Target, a thioredoxin-like fold domain-containing protein from Ignavibacterium: MDLTLIVKDNCDACLRVEKALIKLADKRKEIILTVVNIKDLPQPKTQICPALFVNQELYSYGDFNEDKLIAYLQKQYDNGACKNAVYKSN

Starting nanobody: QVQLVESGGGLVQPGGRLRLSCAASGFTSTNVLMQWYRQSPGTERELVAAIFSFDGRIDYGDSVKGRFTISRDNAKTTVYLEMNSLKPEDTATYYCSAVVRLNEYWGRGTQVTVSS

In silico complex, binder last:
Amino acid sequence: MDLTLIVKDNCDACLRVEKALIKLADKRKEIILTVVNIKDLPQPKTQICPALFVNQELYSYGDFNEDKLIAYLQKQYDNGACKNAVYKSN
Amino acid sequence: QVQLVESGGGLVQPGGRLRLSCAASGFTSTNVLMQWYRQSPGTERELVAAIFSFDGRIDYGDSVKGRFTISRDNAKTTVYLEMNSLKPEDTATYYCSAVVRLNEYWGRGTQVTVSS
């Protein structure tokens, strides 16, 4: 799963979200985190930072709920696998 | 090709109302953040309202809370801004914006003037 976080300079929420996502990606090997500053983008830039994209689709902006993100990522993983009976017994 | 077209601006008296529309075309993604921004001469562009199609999240700028309402047509990519209790301070060019798949798109703007 590819996570892309768009950030800008002088953004407290960007720092908080980046720190949380680095920590999450360290715990979960299926996550590939890329952090991009809007100044380094070649074309139109989001005016809202931070912006989090999951597999190139916008997931959230600003501060986020970590538990909700983890649940969303688990659903995306299970949809790809469709093999884990433990999650299906929910 | 992504296009955003604003409409519904005009001249209105203080205390009046207007409805802005933003017709969006050229993208098929379901995760679209639609936004309204405004800018007066000599000021920075200011967030007015945002609506996110993925989870229905709505945000407003502090200066417009309780007076403006953002909404969208679920069957189409049209976004509306209902502006009530308009004040001279609301005079600005209003821009529609969309964040889609790592890109941000902007309309050309529509003028709203609130004056006696």

The site on the target comprised strand residues T4, I6, A51, F53 and E57 through Y61, loop residues L41, Q43 through I48 and Q56, and helical residues I38 and Y72. Numbering is sequential along each chain, not by an antibody scheme. All structures were predicted, and all outcomes came from scoring them rather than from measurement. Each variant was built on the best design so far, the template.

With N31M in CDR1, the modelled interface deteriorated sharply. N31 had lain against target E57 and hydrogen-bonded to the backbone of target L58, whereas the variant could not be placed reliably. Methionine lacks the polar amide, which may have been needed beside the exposed strand backbone.

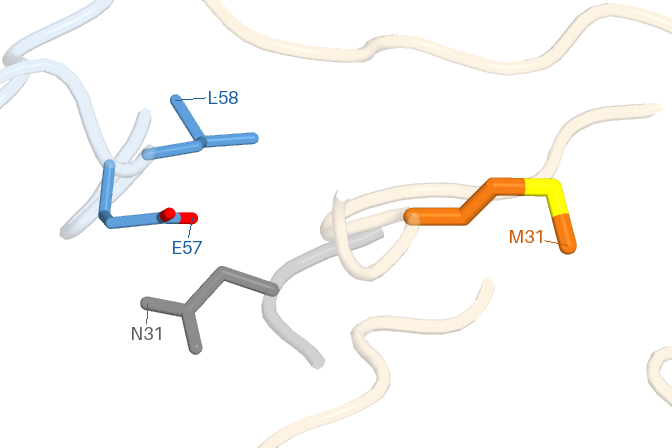
N31M overlaid on the template's pose near target E57 and L58, with the old side chain gray, the new one orange and target residues blue. Each close-up shows one of several predicted models, with close polar atoms joined by dashes; only those that persist from model to model count as bonds in the text.

L102Q in CDR3 was far inferior by the score. The leucine had rested on target T4, F53 and Q56; with glutamine, no dependable pose emerged. A polar amide was probably a poor replacement for hydrocarbon against the F53 ring.

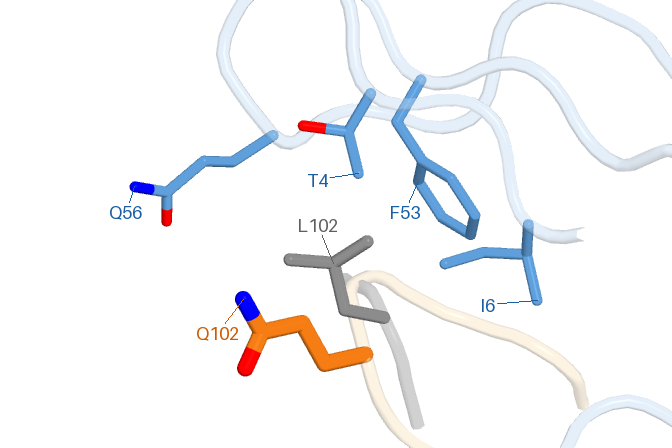
L102Q overlaid on the template's pose, with target T4, I6, F53 and Q56.

E104Y in CDR3 improved the modelled interface. The glutamate had contacted target K45 and T46 and hydrogen-bonded to the backbone of T46 and Q47. Tyrosine instead met target I38, L41 and Q47, plausibly covering nonpolar surface that a carboxylate suited poorly. Elsewhere, binder Q35 and S97 gained hydrogen bonds to target Q47, and binder Y37 gained one to the backbone of target I48. This variant became the template.

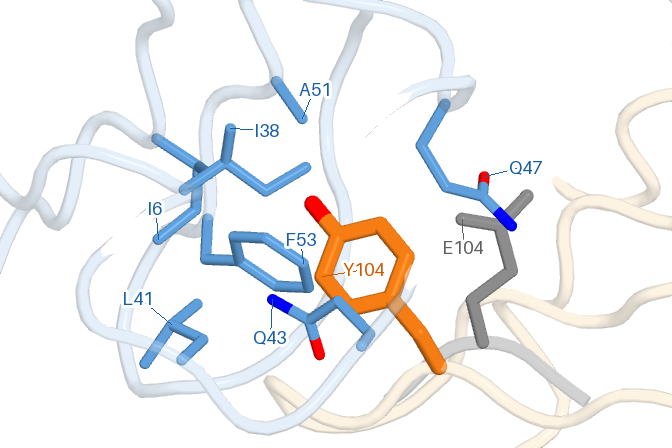
E104Y among target residues including I38, L41 and Q47.

Y104K made the modelled interface much worse. The tyrosine's contacts with target I38, L41 and Q47 gave way to a salt bridge between lysine and target D40, in a different pose. That ion pair evidently did not compensate for losing the earlier arrangement.

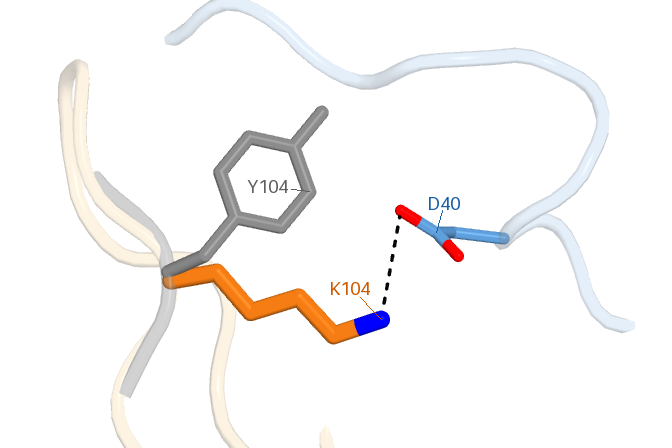
Y104K and target D40, with the template binder overlaid on the new pose.

The CDR1 mutation L33Y scored far below the template. Leucine had nestled against target L58 and Y61, and the tyrosine variant had no trustworthy placement. The larger ring may not have fitted between these side chains.

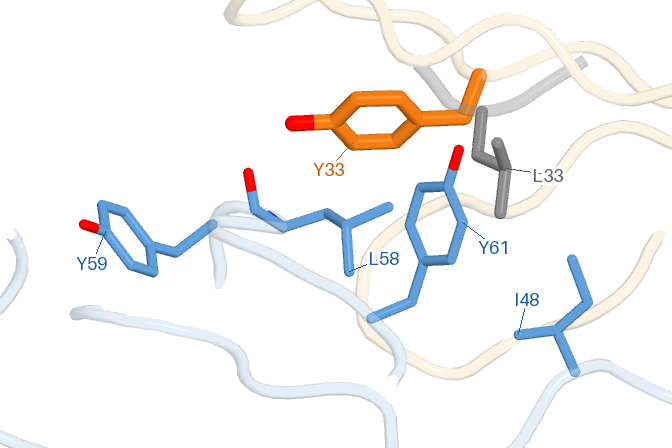
L33Y overlaid on the template's pose, with target I48, L58, Y59 and Y61.

Under L102R, the modelled interface deteriorated greatly. Leucine's contacts with target T4, F53 and Q56 disappeared as the binder adopted another pose, where arginine touched target V35 and formed a salt bridge with target E18. As with glutamine, a polar group seemed ill suited to the original patch.

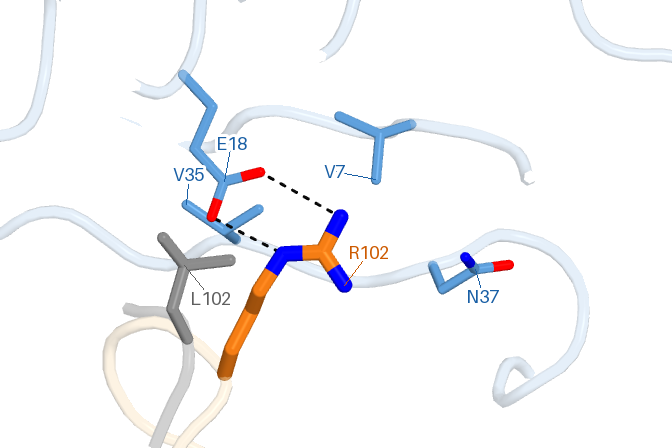
L102R with target V7, E18, V35 and N37, the template binder overlaid on the new pose.

L33F was markedly inferior by the score. No reliable pose remained to replace the one in which leucine met target L58 and Y61. Since phenylalanine lacks tyrosine's hydroxyl, that group alone was unlikely to explain the L33Y result; ring size or shape was a likelier problem.

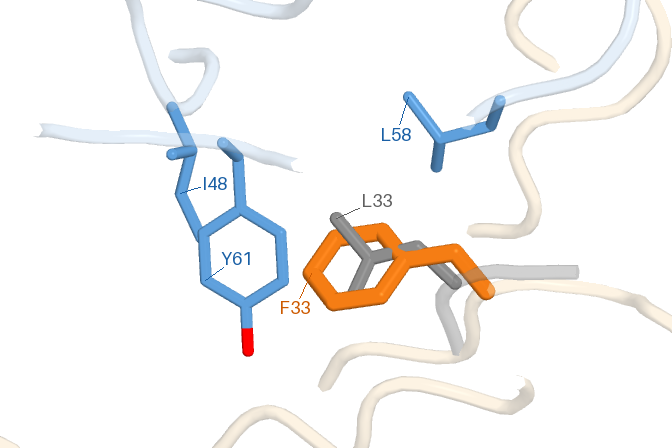
L33F overlaid on the template's pose, with target I48, L58 and Y61.

A large deterioration of the modelled interface followed L33R. The prediction gave no dependable placement. Arginine would have brought both length and charge to the spot where leucine made nonpolar contact with target L58 and Y61, and either could have been disruptive.

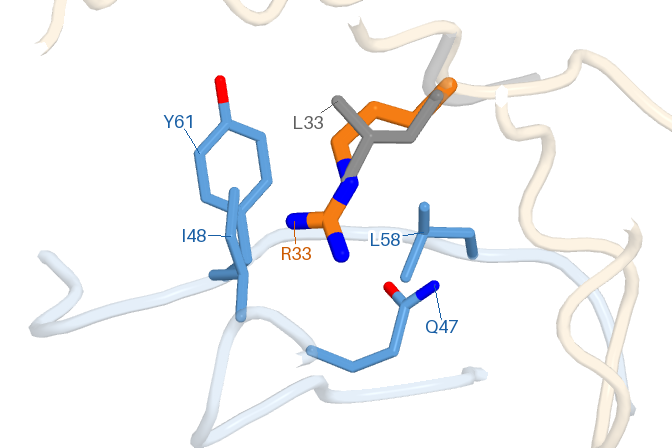
L33R overlaid on the template's pose, with target Q47, I48, L58 and Y61.

R57I in CDR2 was inferior to the template by the score. Arginine had lain along target Y61 and hydrogen-bonded to its backbone, while isoleucine only grazed it. Binder D59 gained a packing contact with Y61, but this apparently did not make up for arginine's reach and hydrogen bond.

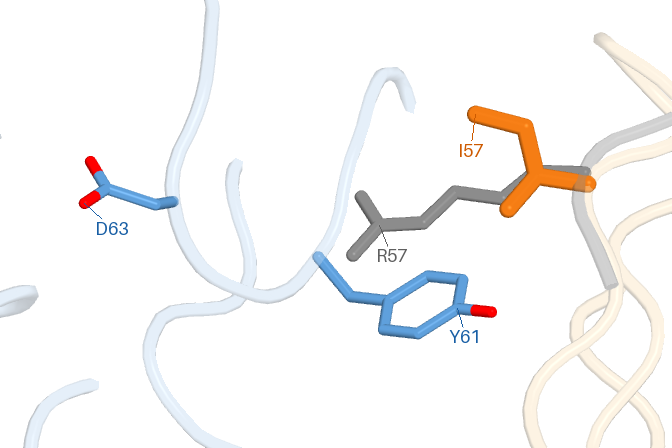
R57I beside target Y61 and D63.

For N31F, the modelled interface was far poorer. The template's N31 hydrogen-bonded to the backbone of target L58, but the variant yielded no credible pose. Like methionine, phenylalanine offered no strongly polar group to that backbone.

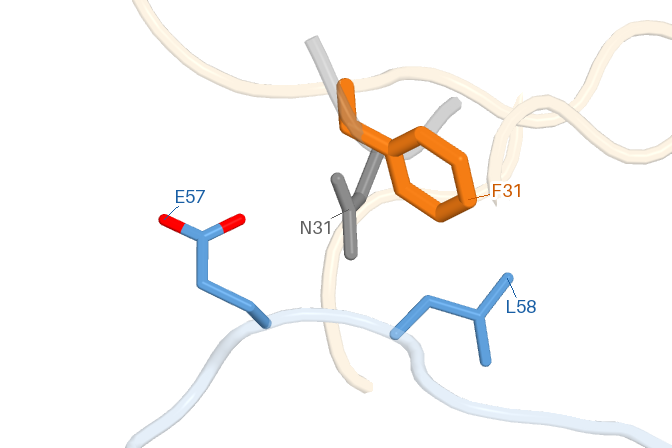
N31F overlaid on the template's pose, with target E57 and L58.

The modelled interface also deteriorated with F52A in CDR2. The phenylalanine had spanned target L58, Y59 and Y61; alanine kept only a faint contact with Y61. Binder F54 gained contact with target L58 but lost target Y72, and binder L33 lost L58. The ring therefore seemed both to cover the strand and to support its neighbours' contacts.

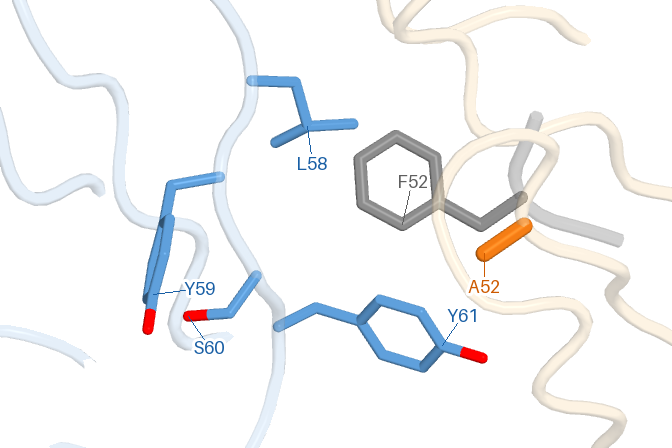
F52A facing target L58, Y59, S60 and Y61.

L102F gave an interface inferior by the score. Phenylalanine touched the same target residues as leucine, T4, F53 and Q56, so the contacts did not explain the drop. It cost less than glutamine or arginine, consistent with a nonpolar site that suited leucine's shape better.

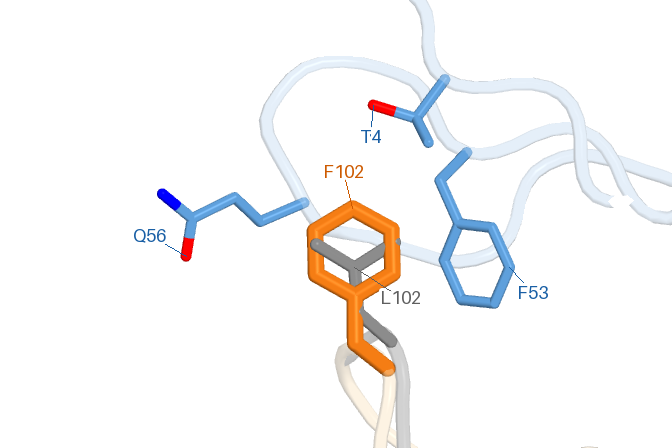
L102F against target T4, F53 and Q56.

With Y104G, the modelled interface deteriorated. Removing the side chain gave up the contacts with target I38 and L41 and left only marginal ones with Q43 and Q47. Binder Y37 also lost its hydrogen bond to the backbone of target I48, suggesting that the tyrosine at 104 helped seat the nearby framework.

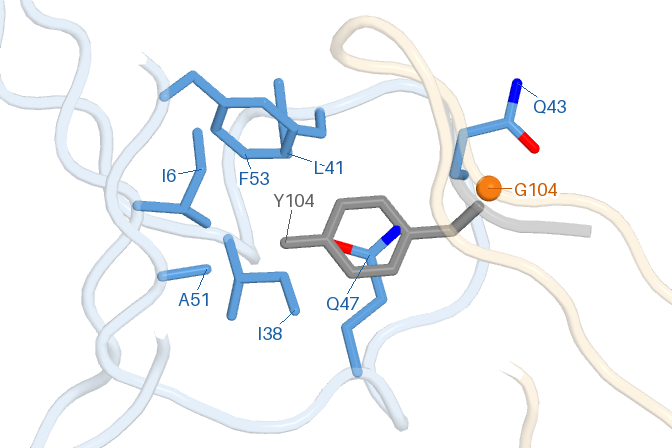
Y104G among target residues including I38, L41, Q43 and Q47.

N31T ranked far beneath the template by the score. The variant could not be positioned with confidence. Threonine is polar, but it is short and branches near the backbone, so it may have been unable to reproduce asparagine's hydrogen bond to the target L58 backbone.

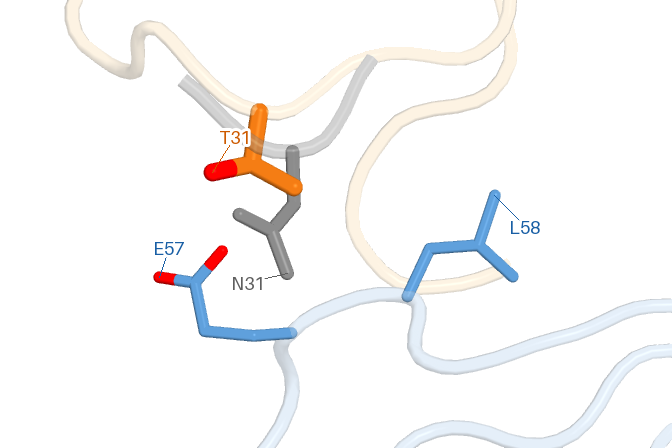
N31T overlaid on the template's pose, with target E57 and L58.

L33N caused a steep decline in the modelled interface. No reliable pose was obtained. Asparagine resembles leucine in outline, so its polarity was the more likely mismatch with the side chains of target L58 and Y61.

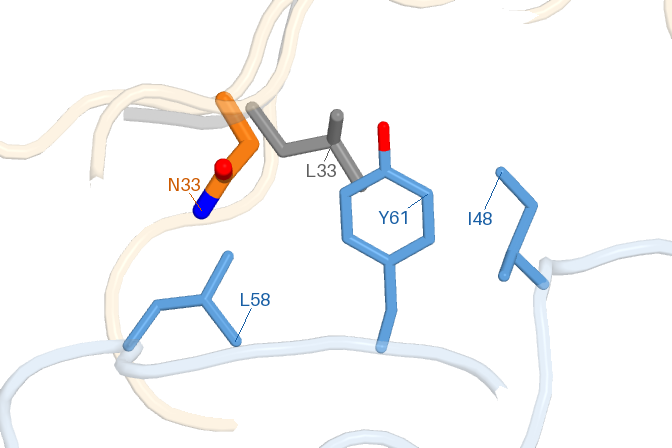
L33N overlaid on the template's pose, with target I48, L58 and Y61.

N31I was greatly inferior by the score. Its placement on the target was uncertain. Isoleucine shares threonine's branching and has no side-chain group that could take over asparagine's hydrogen bond to the target L58 backbone.

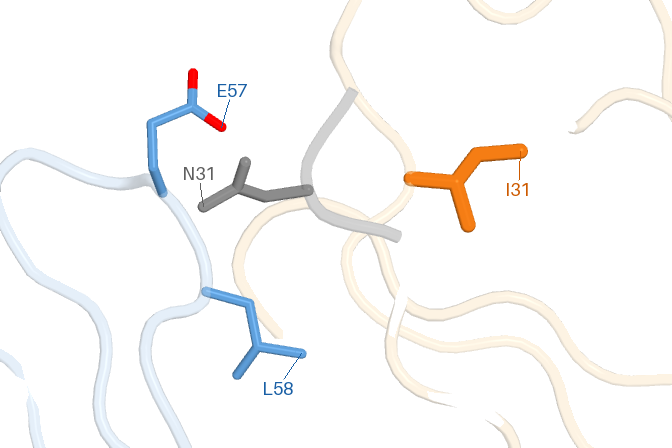
N31I overlaid on the template's pose, with target E57 and L58.

The modelled interface deteriorated severely with L33I. Even this isomer of leucine produced no dependable pose. Alongside the other mutations here, that suggested that contact with target L58 and Y61 required leucine's particular shape as well as its nonpolar character.

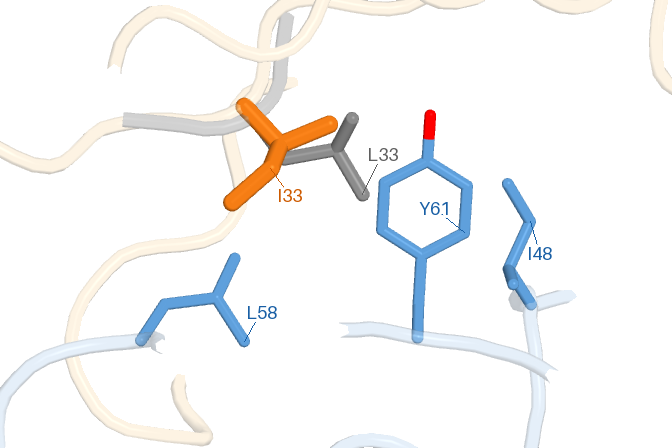
L33I overlaid on the template's pose, with target I48, L58 and Y61.

N31H improved the modelled interface. Histidine kept the hydrogen bond to the target L58 backbone and added contact with target E57, which N31 had made in the starting design but not in the template. Like asparagine, and unlike methionine, phenylalanine, threonine or isoleucine, it carries a side-chain NH on a flat polar group, a likely reason it fitted. This variant became the template.

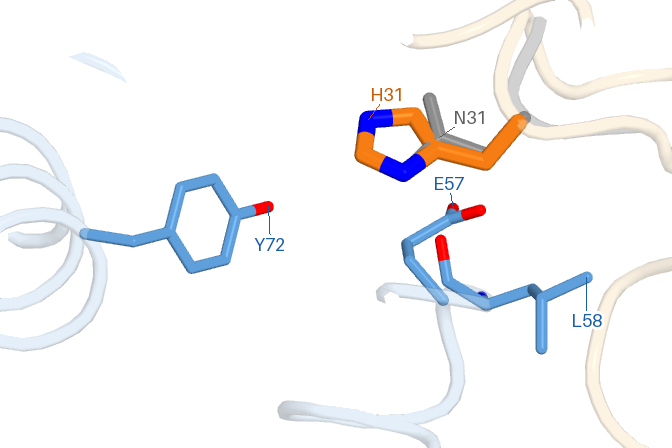
N31H with target E57, L58 and Y72.

The best design overall carried E104Y and N31H. It was far superior to the starting nanobody by the score, and its interface was predicted with confidence.

Final nanobody: QVQLVESGGGLVQPGGRLRLSCAASGFTSTHVLMQWYRQSPGTERELVAAIFSFDGRIDYGDSVKGRFTISRDNAKTTVYLEMNSLKPEDTATYYCSAVVRLNYYWGRGTQVTVSS

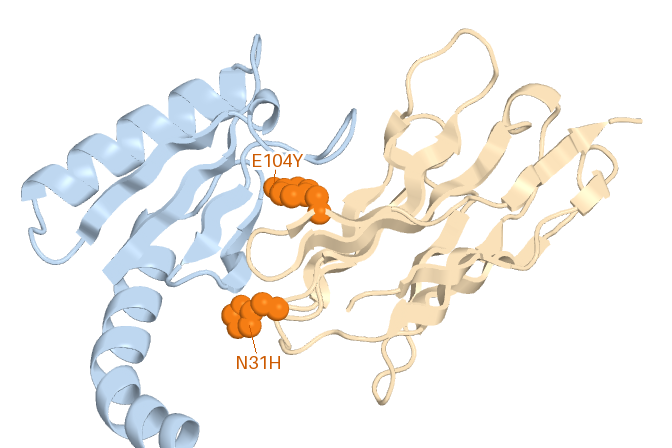
The whole final complex, with the target pale blue, the binder pale orange and the side chains that differ from the start as orange spheres.

Overall, the predictions favored a binder that covered the target strand from E57 to Y61 with closely matched side chains. This meant a flat hydrogen-bond donor at binder position 31, preferably histidine, for the L58 backbone; leucine at 33 against L58 and Y61; a large ring at 52 across L58, Y59 and Y61; and arginine at 57 reaching the Y61 backbone. In CDR3, they favored leucine at 102 on target T4, F53 and Q56, and tyrosine at 104 against I38, L41 and Q47, accompanied by hydrogen bonds from binder Q35, Y37 and S97 to the Q47–I48 loop. The salt bridge from binder R101 to target E57 was present in both the starting and final designs, but was never tested by mutation.

The predictions disfavored nonpolar or β-branched residues at 31, every replacement tried at 33, and shorter side chains at 52 and 57. They also argued against polar residues or phenylalanine at 102, and against charged residues or glycine at 104. The new salt bridges from positions 102 and 104 appeared only in altered poses that scored far worse.